The target is a CR-type domain-containing protein from the cyanobacterial order Oscillatoriales, and the sequence used here may be just one domain of it. The binding site is made mostly of strands and loops, with small nonpolar residues lying among polar and positively charged ones. The binder is a nanobody of 118 residues.

Target sequence: MTKQEPSTIGDTPTASLGERATPKTALTHVPCAYCRGTGKDRYQIMSPLSTCPVCHGRRSHELPSPVITCAYCRGTGASPIGARNPCLACGGKGVQGRSPESSPCKACGGTGRQGSTGFYCHPCHGSGRQS

Starting nanobody: QVQLVESGGGLVQPGGSLRLSCVDSRSTFNPIFMNWYRQAPGKERELVAALFNDGDTYYADSVKGRFTISRDNAKNTVYLQMRDLKPEDTAVYYCNLLYDRPDLGNPWGQGTQVTVSS

Co-folded model of the target and the binder:
Amino acid sequence: MTKQEPSTIGDTPTASLGERATPKTALTHVPCAYCRGTGKDRYQIMSPLSTCPVCHGRRSHELPSPVITCAYCRGTGASPIGARNPCLACGGKGVQGRSPESSPCKACGGTGRQGSTGFYCHPCHGSGRQS
Amino acid sequence: QVQLVESGGGLVQPGGSLRLSCVDSRSTFNPIFMNWYRQAPGKERELVAALFNDGDTYYADSVKGRFTISRDNAKNTVYLQMRDLKPEDTAVYYCNLLYDRPDLGNPWGQGTQVTVSS
Repeated sequence: MTKQEPSTIGDTPTASLGERATPKTALTHVPCAYCRGTGKDRYQIMSPLSTCPVCHGRRSHELPSPVITCAYCRGTGASPIGARNPCLACGGKGVQGRSPESSPCKACGGTGRQGSTGFYCHPCHGSGRQS
Repeated sequence: QVQLVESGGGLVQPGGSLRLSCVDSRSTFNPIFMNWYRQAPGKERELVAALFNDGDTYYADSVKGRFTISRDNAKNTVYLQMRDLKPEDTAVYYCNLLYDRPDLGNPWGQGTQVTVSS
């Protein structure tokens, strides 16, 4: 089937065979937060040949919609506890594939952070949202 | 609760220019990711440009050097300045803003049509 997902044209209604309409056309491209879309490792400047450890030079990520800002790193893509490491909750993307309509995580209250330790909230994996 | 309105599209000749605008009616929140996407008929929606809250920018290779993303915080508006437009830039353009409040949602607007034809 080569008919791309055009805006819902009135095709022949009888032949909705077992073929699915493109099931995940709702992918979202987001710029890589860790490298700010440069594709380079912004924190290891000793080697200008180093590619971003998060996007591997691709400069962006493709994620299932919807996405939300990562609560743990606040969208920076960097670990909030003082390291120049990629955020452990979102992997450095700065966003997570979660519905904005989900409830705030009861354990952290939506912060995505484990109280006094500063590590990501384990029950929500740093998203700040209930699963 | 988020109301995004794209505008500034139209019909333009190759080599022409347009400036798209994206207005967030809520003025009380600053977005962290400010993105422009486009979707041509029969193609997937693609990321065209992005502006981070710290001023860093991203551009798709196909538009780099021709498109400029910017913002005006006083007007709560994000812009996409498009120059040297080509027929392959024809698409519906959408903005998408992400906030530091994950519970705010990030709905898509209706978009604005850009048509580049000789």

All structures and effects on binding are a computer model's plausible estimates, not measurements. Residues are numbered sequentially along each chain, without an antibody numbering scheme. Every replacement is made in the nanobody, and each candidate is built from and compared with the running best, initially the starting design. Replacements carry forward only when a candidate becomes the running best.

## Candidate 1: two histidines

Phe33 in CDR1 rests against target Ala33, Gly75, Gly94 and Val95, while Asn106 in CDR3 hydrogen-bonds to the backbone of target Val67. Could Phe33→His and Asn106→His boost binding?

No, they are predicted to reduce it, and the model cannot place the nanobody reliably. Histidine may be too polar for the patch under Phe33, or may spoil the hydrogen bond at 106. Either replacement could be responsible.

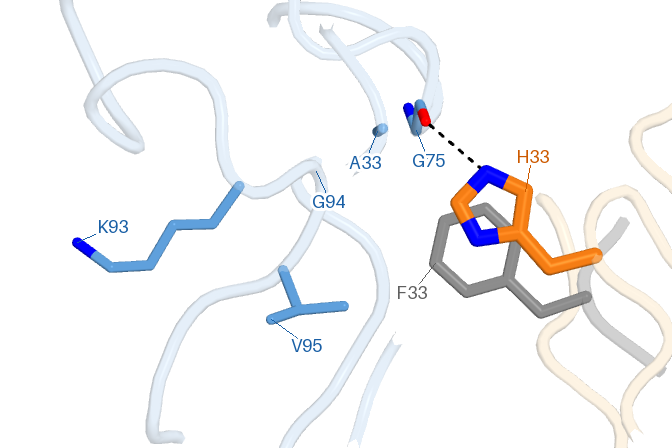
Phe33→His near target Ala33, Gly75, Gly94 and Val95, with the old side chain gray, the new one orange and target residues blue. Each close-up shows one of several predicted models, with close polar atoms joined by dashes; the text follows the consensus of the predictions, so the two can differ.

## Candidate 2: position 58

Tyr58 in CDR2 lies against target Pro31, Gly37 and Arg59. Does Tyr58→Trp reduce affinity?

Yes, predicted affinity decreases, and the binding arrangement becomes uncertain. Tryptophan is still aromatic, but its double ring may be too bulky for the space tyrosine fills.

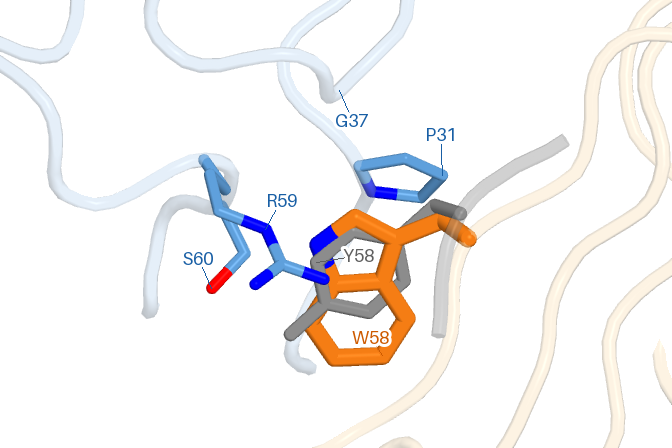
Tyr58→Trp beside target Pro31, Gly37, Arg59 and Ser60.

## Candidate 3: positions 54 and 99

Asp54 in CDR2 leans on target Arg36 and forms a salt bridge with it. Tyr99 in CDR3 hydrogen-bonds through its backbone to target Thr69. Do Asp54→Tyr and Tyr99→Arg confer improved recognition?

No, modelled recognition worsens greatly, with no dependable pose. Tyrosine cannot form the salt bridge, and the new arginine brings positive charge toward a site already rich in it. Either could hurt.

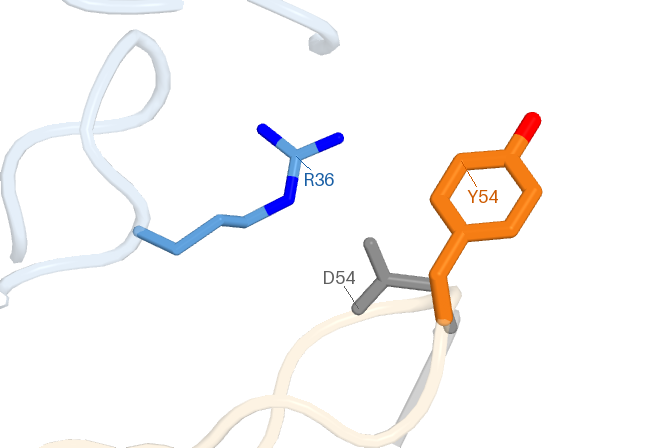
Asp54→Tyr near target Arg36, with the candidate laid onto the earlier design's pose.

## Candidate 4: position 105

Gly105 in CDR3 only grazes target Pro100. Could Gly105→Ile strengthen binding?

No, it is expected to weaken it. Isoleucine makes the same glancing contact, so the contacts do not explain the loss. The loop may need glycine's backbone freedom.

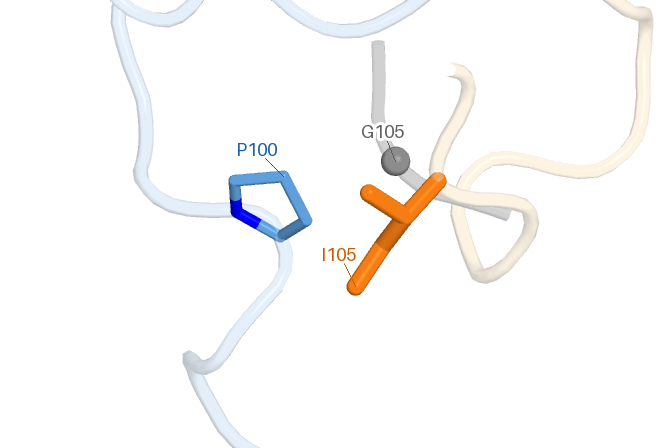
Gly105→Ile next to target Pro100.

## Candidate 5: positions 56 and 102

Asp56 in CDR2 sits against target Arg36, and Pro102 in CDR3 against target Ile68. Do Asp56→Ile and Pro102→Gly lower affinity?

Yes, computed affinity falls, and no trustworthy pose emerges. Isoleucine offers arginine no polar partner, while glycine gives up proline's nonpolar ring and rigidity. Their separate effects are unknown.

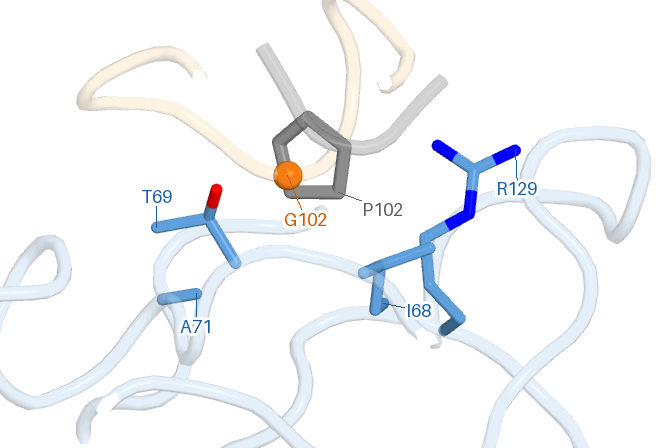
Pro102→Gly near target Ile68, Thr69, Ala71 and Arg129.

## Candidate 6: position 106

Asn106 hydrogen-bonds to the backbone of target Val67. Does Asn106→Asp improve recognition?

No, predicted recognition is far worse, and the model is unsure where the nanobody sits. Aspartate has nearly the same shape but cannot donate a side-chain hydrogen bond. If the partner is a backbone carbonyl, an attraction would become a repulsion.

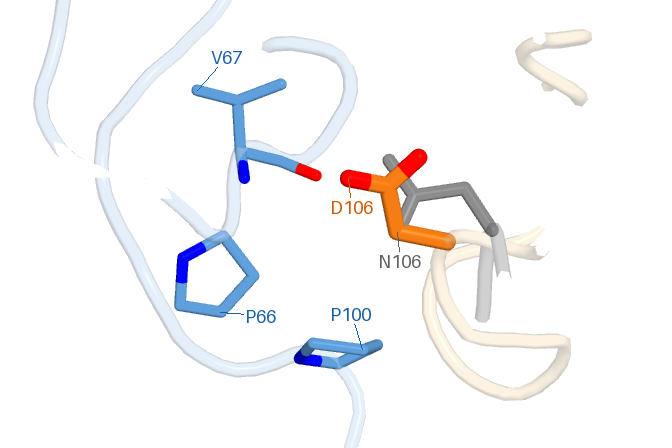
Asn106→Asp near target Pro66, Val67 and Pro100, with the candidate laid onto the earlier design's pose.

## Candidate 7: positions 35 and 56

Asn35 in CDR1 just brushes target Pro31, and Asp56 rests on target Arg36. Could Asn35→Phe and Asp56→Asn boost binding?

Yes, the model predicts stronger binding, and this becomes the running best. Phe35 covers target Val30 and Pro31, while Asn56 stays against Arg36. Nanobody Ile32 and Phe33 also gain contact with target Thr69, and nanobody Pro102 with target Arg129. Burying nonpolar surface under the new ring is a plausible cause, though this candidate cannot separate the two replacements.

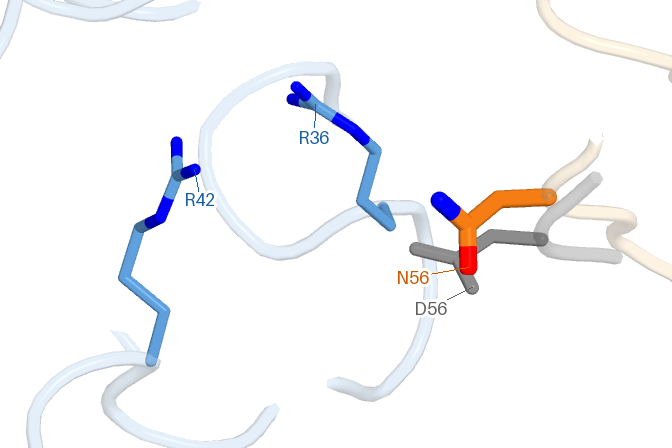
Asp56→Asn beside target Arg36 and Arg42.

## Candidate 8: position 98

Leu98 in CDR3 presses against target Val67. Does Leu98→Ala reduce affinity?

Yes, predicted affinity drops sharply, and the pose is unreliable. Alanine's short side chain may leave a gap at the interface or give CDR3 too little support.

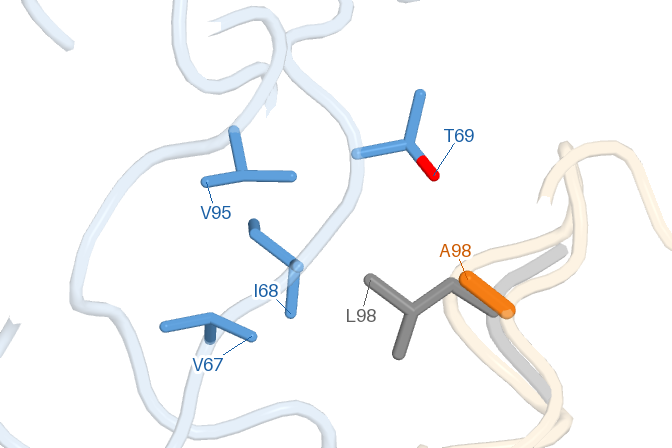
Leu98→Ala near target Val67, Ile68, Thr69 and Val95, with the candidate laid onto the earlier design's pose.

## Candidate 9: positions 33 and 99

Phe33 now touches target Thr69, Gly75, Gly94 and Val95, and the backbone of Tyr99 still bonds to target Thr69. Do Phe33→Val and Tyr99→Gln confer better recognition?

No, computed recognition worsens greatly, without a credible pose. Valine is nonpolar but probably too small to replace the ring. Glutamine could in principle keep the backbone bond, yet losing tyrosine may unsettle the loop, so the cause remains open.

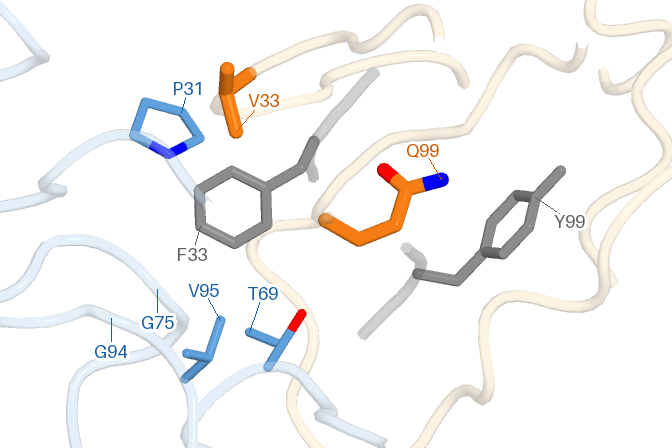
Phe33→Val and Tyr99→Gln with target Pro31, Thr69, Gly75, Gly94 and Val95.

## Candidate 10: position 103

Asp103 in CDR3 is only faintly in contact with target Pro100 and Arg129. Could Asp103→Glu strengthen binding?

Yes, binding is predicted to strengthen, and Glu103 joins Phe35 and Asn56 in the running best. It forms a salt bridge with target Arg129, probably because one extra methylene brings the same charge within reach. Nanobody Leu98 no longer rests on target Val67, so that contact may not be the whole reason leucine matters.

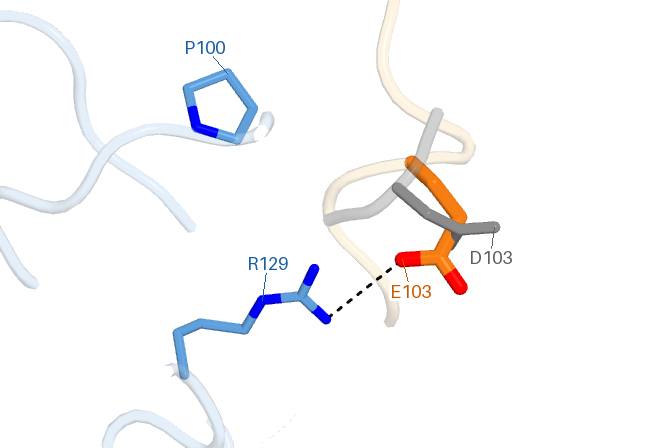
Asp103→Glu near target Pro100 and Arg129.

## Candidate 11: positions 33 and 100

In this running best, Phe33 lies on target Ala33, Gly75, Gly94 and Val95. Asp100 in CDR3 has no consistent target contact. Do Phe33→Tyr and Asp100→Val lower affinity?

Yes, modelled affinity falls steeply. Tyr33 hydrogen-bonds to the backbones of target Gly75 and Gly94 and still touches Gly75 and Val95, but leaves Ala33. Val100 skims target Thr69, and nanobody Asp54 loses its packing against target Arg36. The new hydrogen bonds may come at the cost of the wider fit.

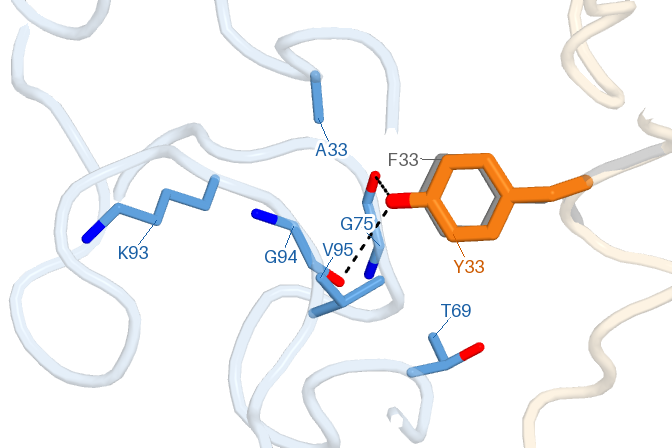
Phe33→Tyr among target Ala33, Thr69, Gly75, Gly94 and Val95.

## Candidate 12: positions 32 and 56

Ile32 in CDR1 contacts target Thr69, and Asn56 contacts target Arg36. Do Ile32→Glu and Asn56→Asp improve recognition?

No, recognition is expected to be much worse, and the model settles on no clear pose. The starting design binds in a defined pose with Asp56, so suspicion falls more on putting a charge in place of isoleucine, though the pair does not prove it.

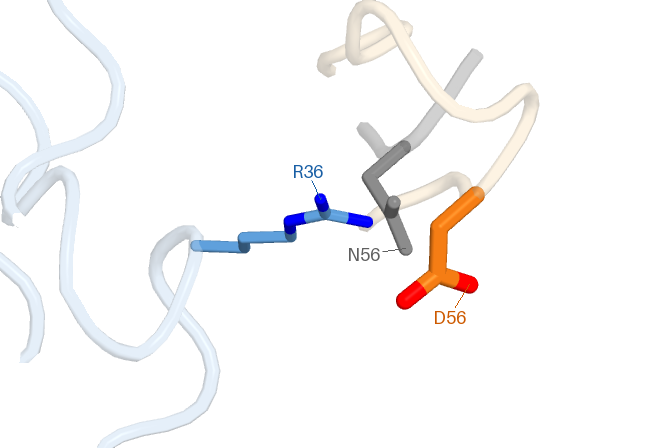
Asn56→Asp beside target Arg36.

## Candidate 13: positions 35 and 100

Phe35 covers target Val30 and Pro31, while Asp100 has no regular partner. Could Phe35→Asn and Asp100→Val boost binding?

No, predicted binding weakens. Asn35 hardly reaches target Pro31, Val100 settles against target Arg74, and the salt bridge from nanobody Glu103 to target Arg129 disappears. Valine's new contact apparently cannot make up for these losses.

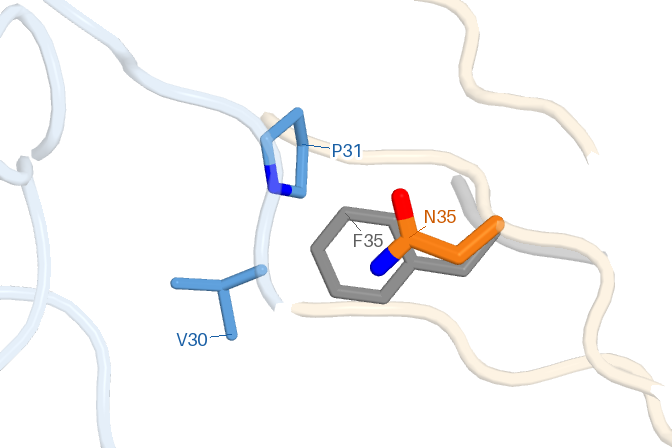
Phe35→Asn near target Val30 and Pro31.

## Candidate 14: position 33

Phe33 sits on target Ala33, Gly75, Gly94 and Val95. Does Phe33→Tyr alone reduce affinity?

Yes, computed affinity decreases greatly, and the pose is in doubt. One added hydroxyl is enough to do this, so it could account for the loss in candidate 11. Glycines let a flat ring come very close to the target backbone, perhaps leaving no room for an extra atom.

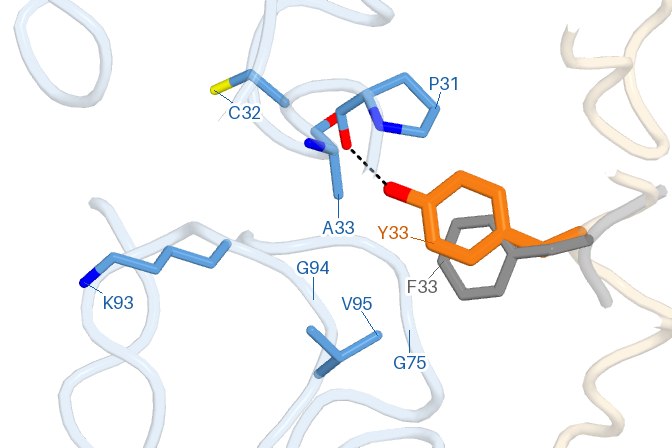
Phe33→Tyr near target Pro31, Ala33, Gly75, Gly94 and Val95.

## Candidate 15: position 100

Asp100 makes no lasting contact with the target. Does Asp100→Val alone confer improved recognition?

No, predicted recognition is essentially unaffected, and the running best keeps Asp100. Val100 lies against target Arg74, but this seemingly peripheral contact adds little. That points to positions 33 and 35 as the main sources of the losses in candidates 11 and 13.

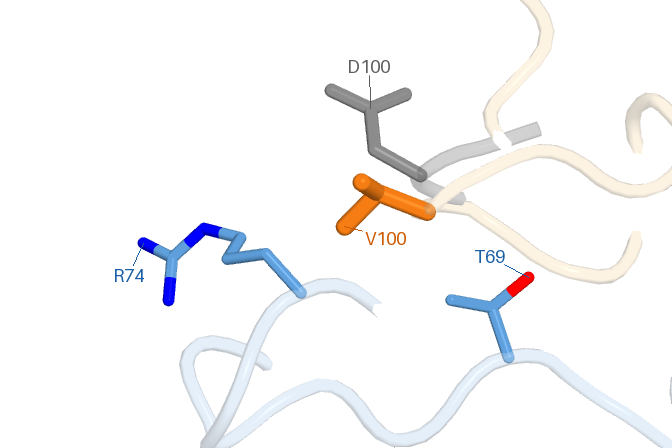
Asp100→Val near target Thr69 and Arg74.

## Candidate 16: position 35

Phe35 rests on target Val30 and Pro31. Could Phe35→Asn alone strengthen binding?

No, it is predicted to weaken binding greatly. Asn35 touches only target Pro31, and the nanobody shifts. Its Ile32 leaves target Thr69, its Tyr58 leaves target Pro31, and its Pro102 trades target Pro100 for Ala71. The ring appears to anchor the whole pose, which supports crediting Phe35 for much of the gain in candidate 7. Why the loss is milder alongside Val100 is unclear.

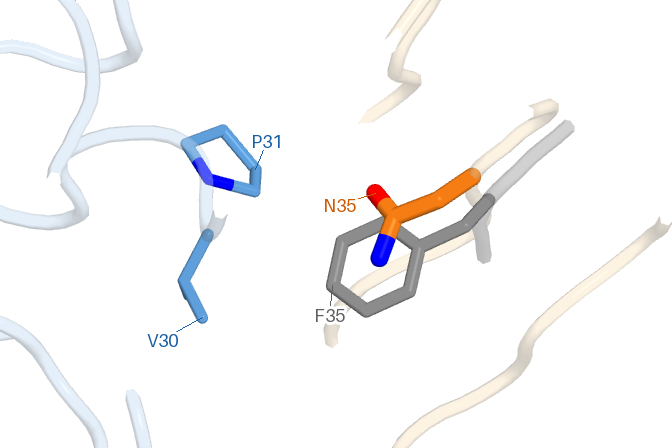
Phe35→Asn beside target Val30 and Pro31.

## Candidate 17: position 32

Ile32 leans on target Thr69. Does Ile32→Gly lower affinity?

Yes, modelled affinity drops sharply. Gly32 scarcely touches Thr69, and the pose moves. Nanobody Asn53 gains a hydrogen bond to the backbone of target Arg74, Tyr99 bonds backbone to backbone with target Thr69, and Pro102 meets target Arg98. However, nanobody Leu47, Asp54 and Tyr58 lose their packing on target Val30, Arg36 and Arg59, respectively. Isoleucine's bulk probably helps hold the nanobody in register.

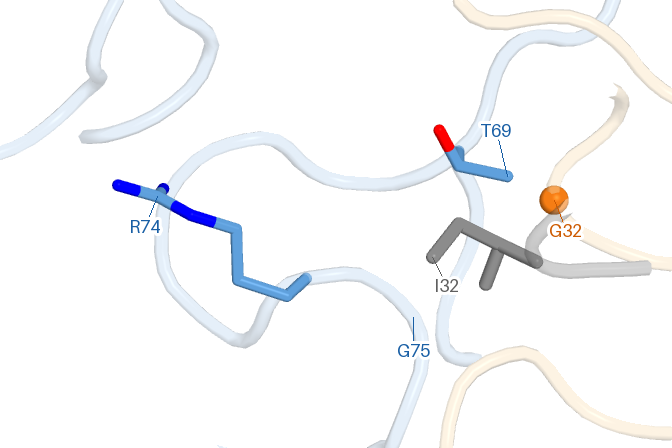
Ile32→Gly near target Thr69, Arg74 and Gly75.

## What this target wants

The best design overall is candidate 10, carrying Asn35→Phe, Asp56→Asn and Asp103→Glu. It is predicted to bind far better than the starting nanobody, with a confidently modelled interface.

Final nanobody: QVQLVESGGGLVQPGGSLRLSCVDSRSTFNPIFMFWYRQAPGKERELVAALFNDGNTYYADSVKGRFTISRDNAKNTVYLQMRDLKPEDTAVYYCNLLYDRPELGNPWGQGTQVTVSS

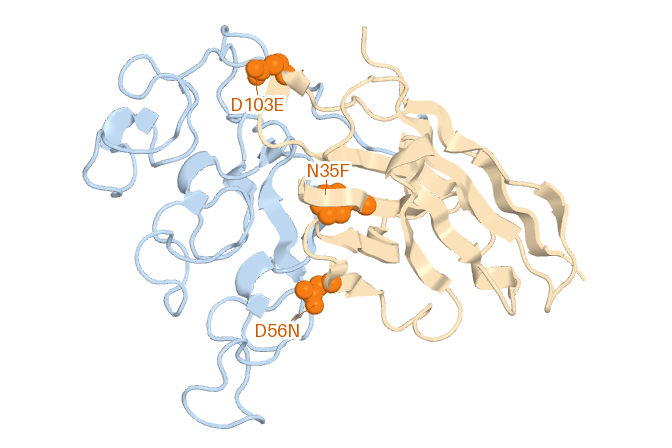
The whole final complex, with the target pale blue, the nanobody pale orange and side chains that differ from the start as orange spheres.

The predictions favor a closely fitted nonpolar center. On the nanobody, this means phenylalanine at 33 against target Ala33, Gly75, Gly94 and Val95, phenylalanine at 35 over target Val30 and Pro31, and isoleucine at 32 against target Thr69. Nanobody Leu47, Ala50, Phe52 and Tyr58 also surround target Pro31, and Pro102 meets target Ile68, Pro100 and Arg129.

Around this center, the predictions favor acids that can reach the target's arginines: Asp54 for Arg36, Asp61 for Arg59 and the longer Glu103 for Arg129. Only the last is tested alone. Neutral Asn56 is acceptable beside target Arg36, and nanobody Tyr37 and Tyr59 add hydrogen bonds to target His29 and Arg59, as Tyr99 does to Thr69. Position 100 tolerates aspartate or valine.

The predictions argue against shrinking nanobody positions 32, 35 or 98, enlarging Tyr58 or Gly105, making position 106 acidic, or adding a hydroxyl to Phe33. New contacts appear to help only when the existing fit survives.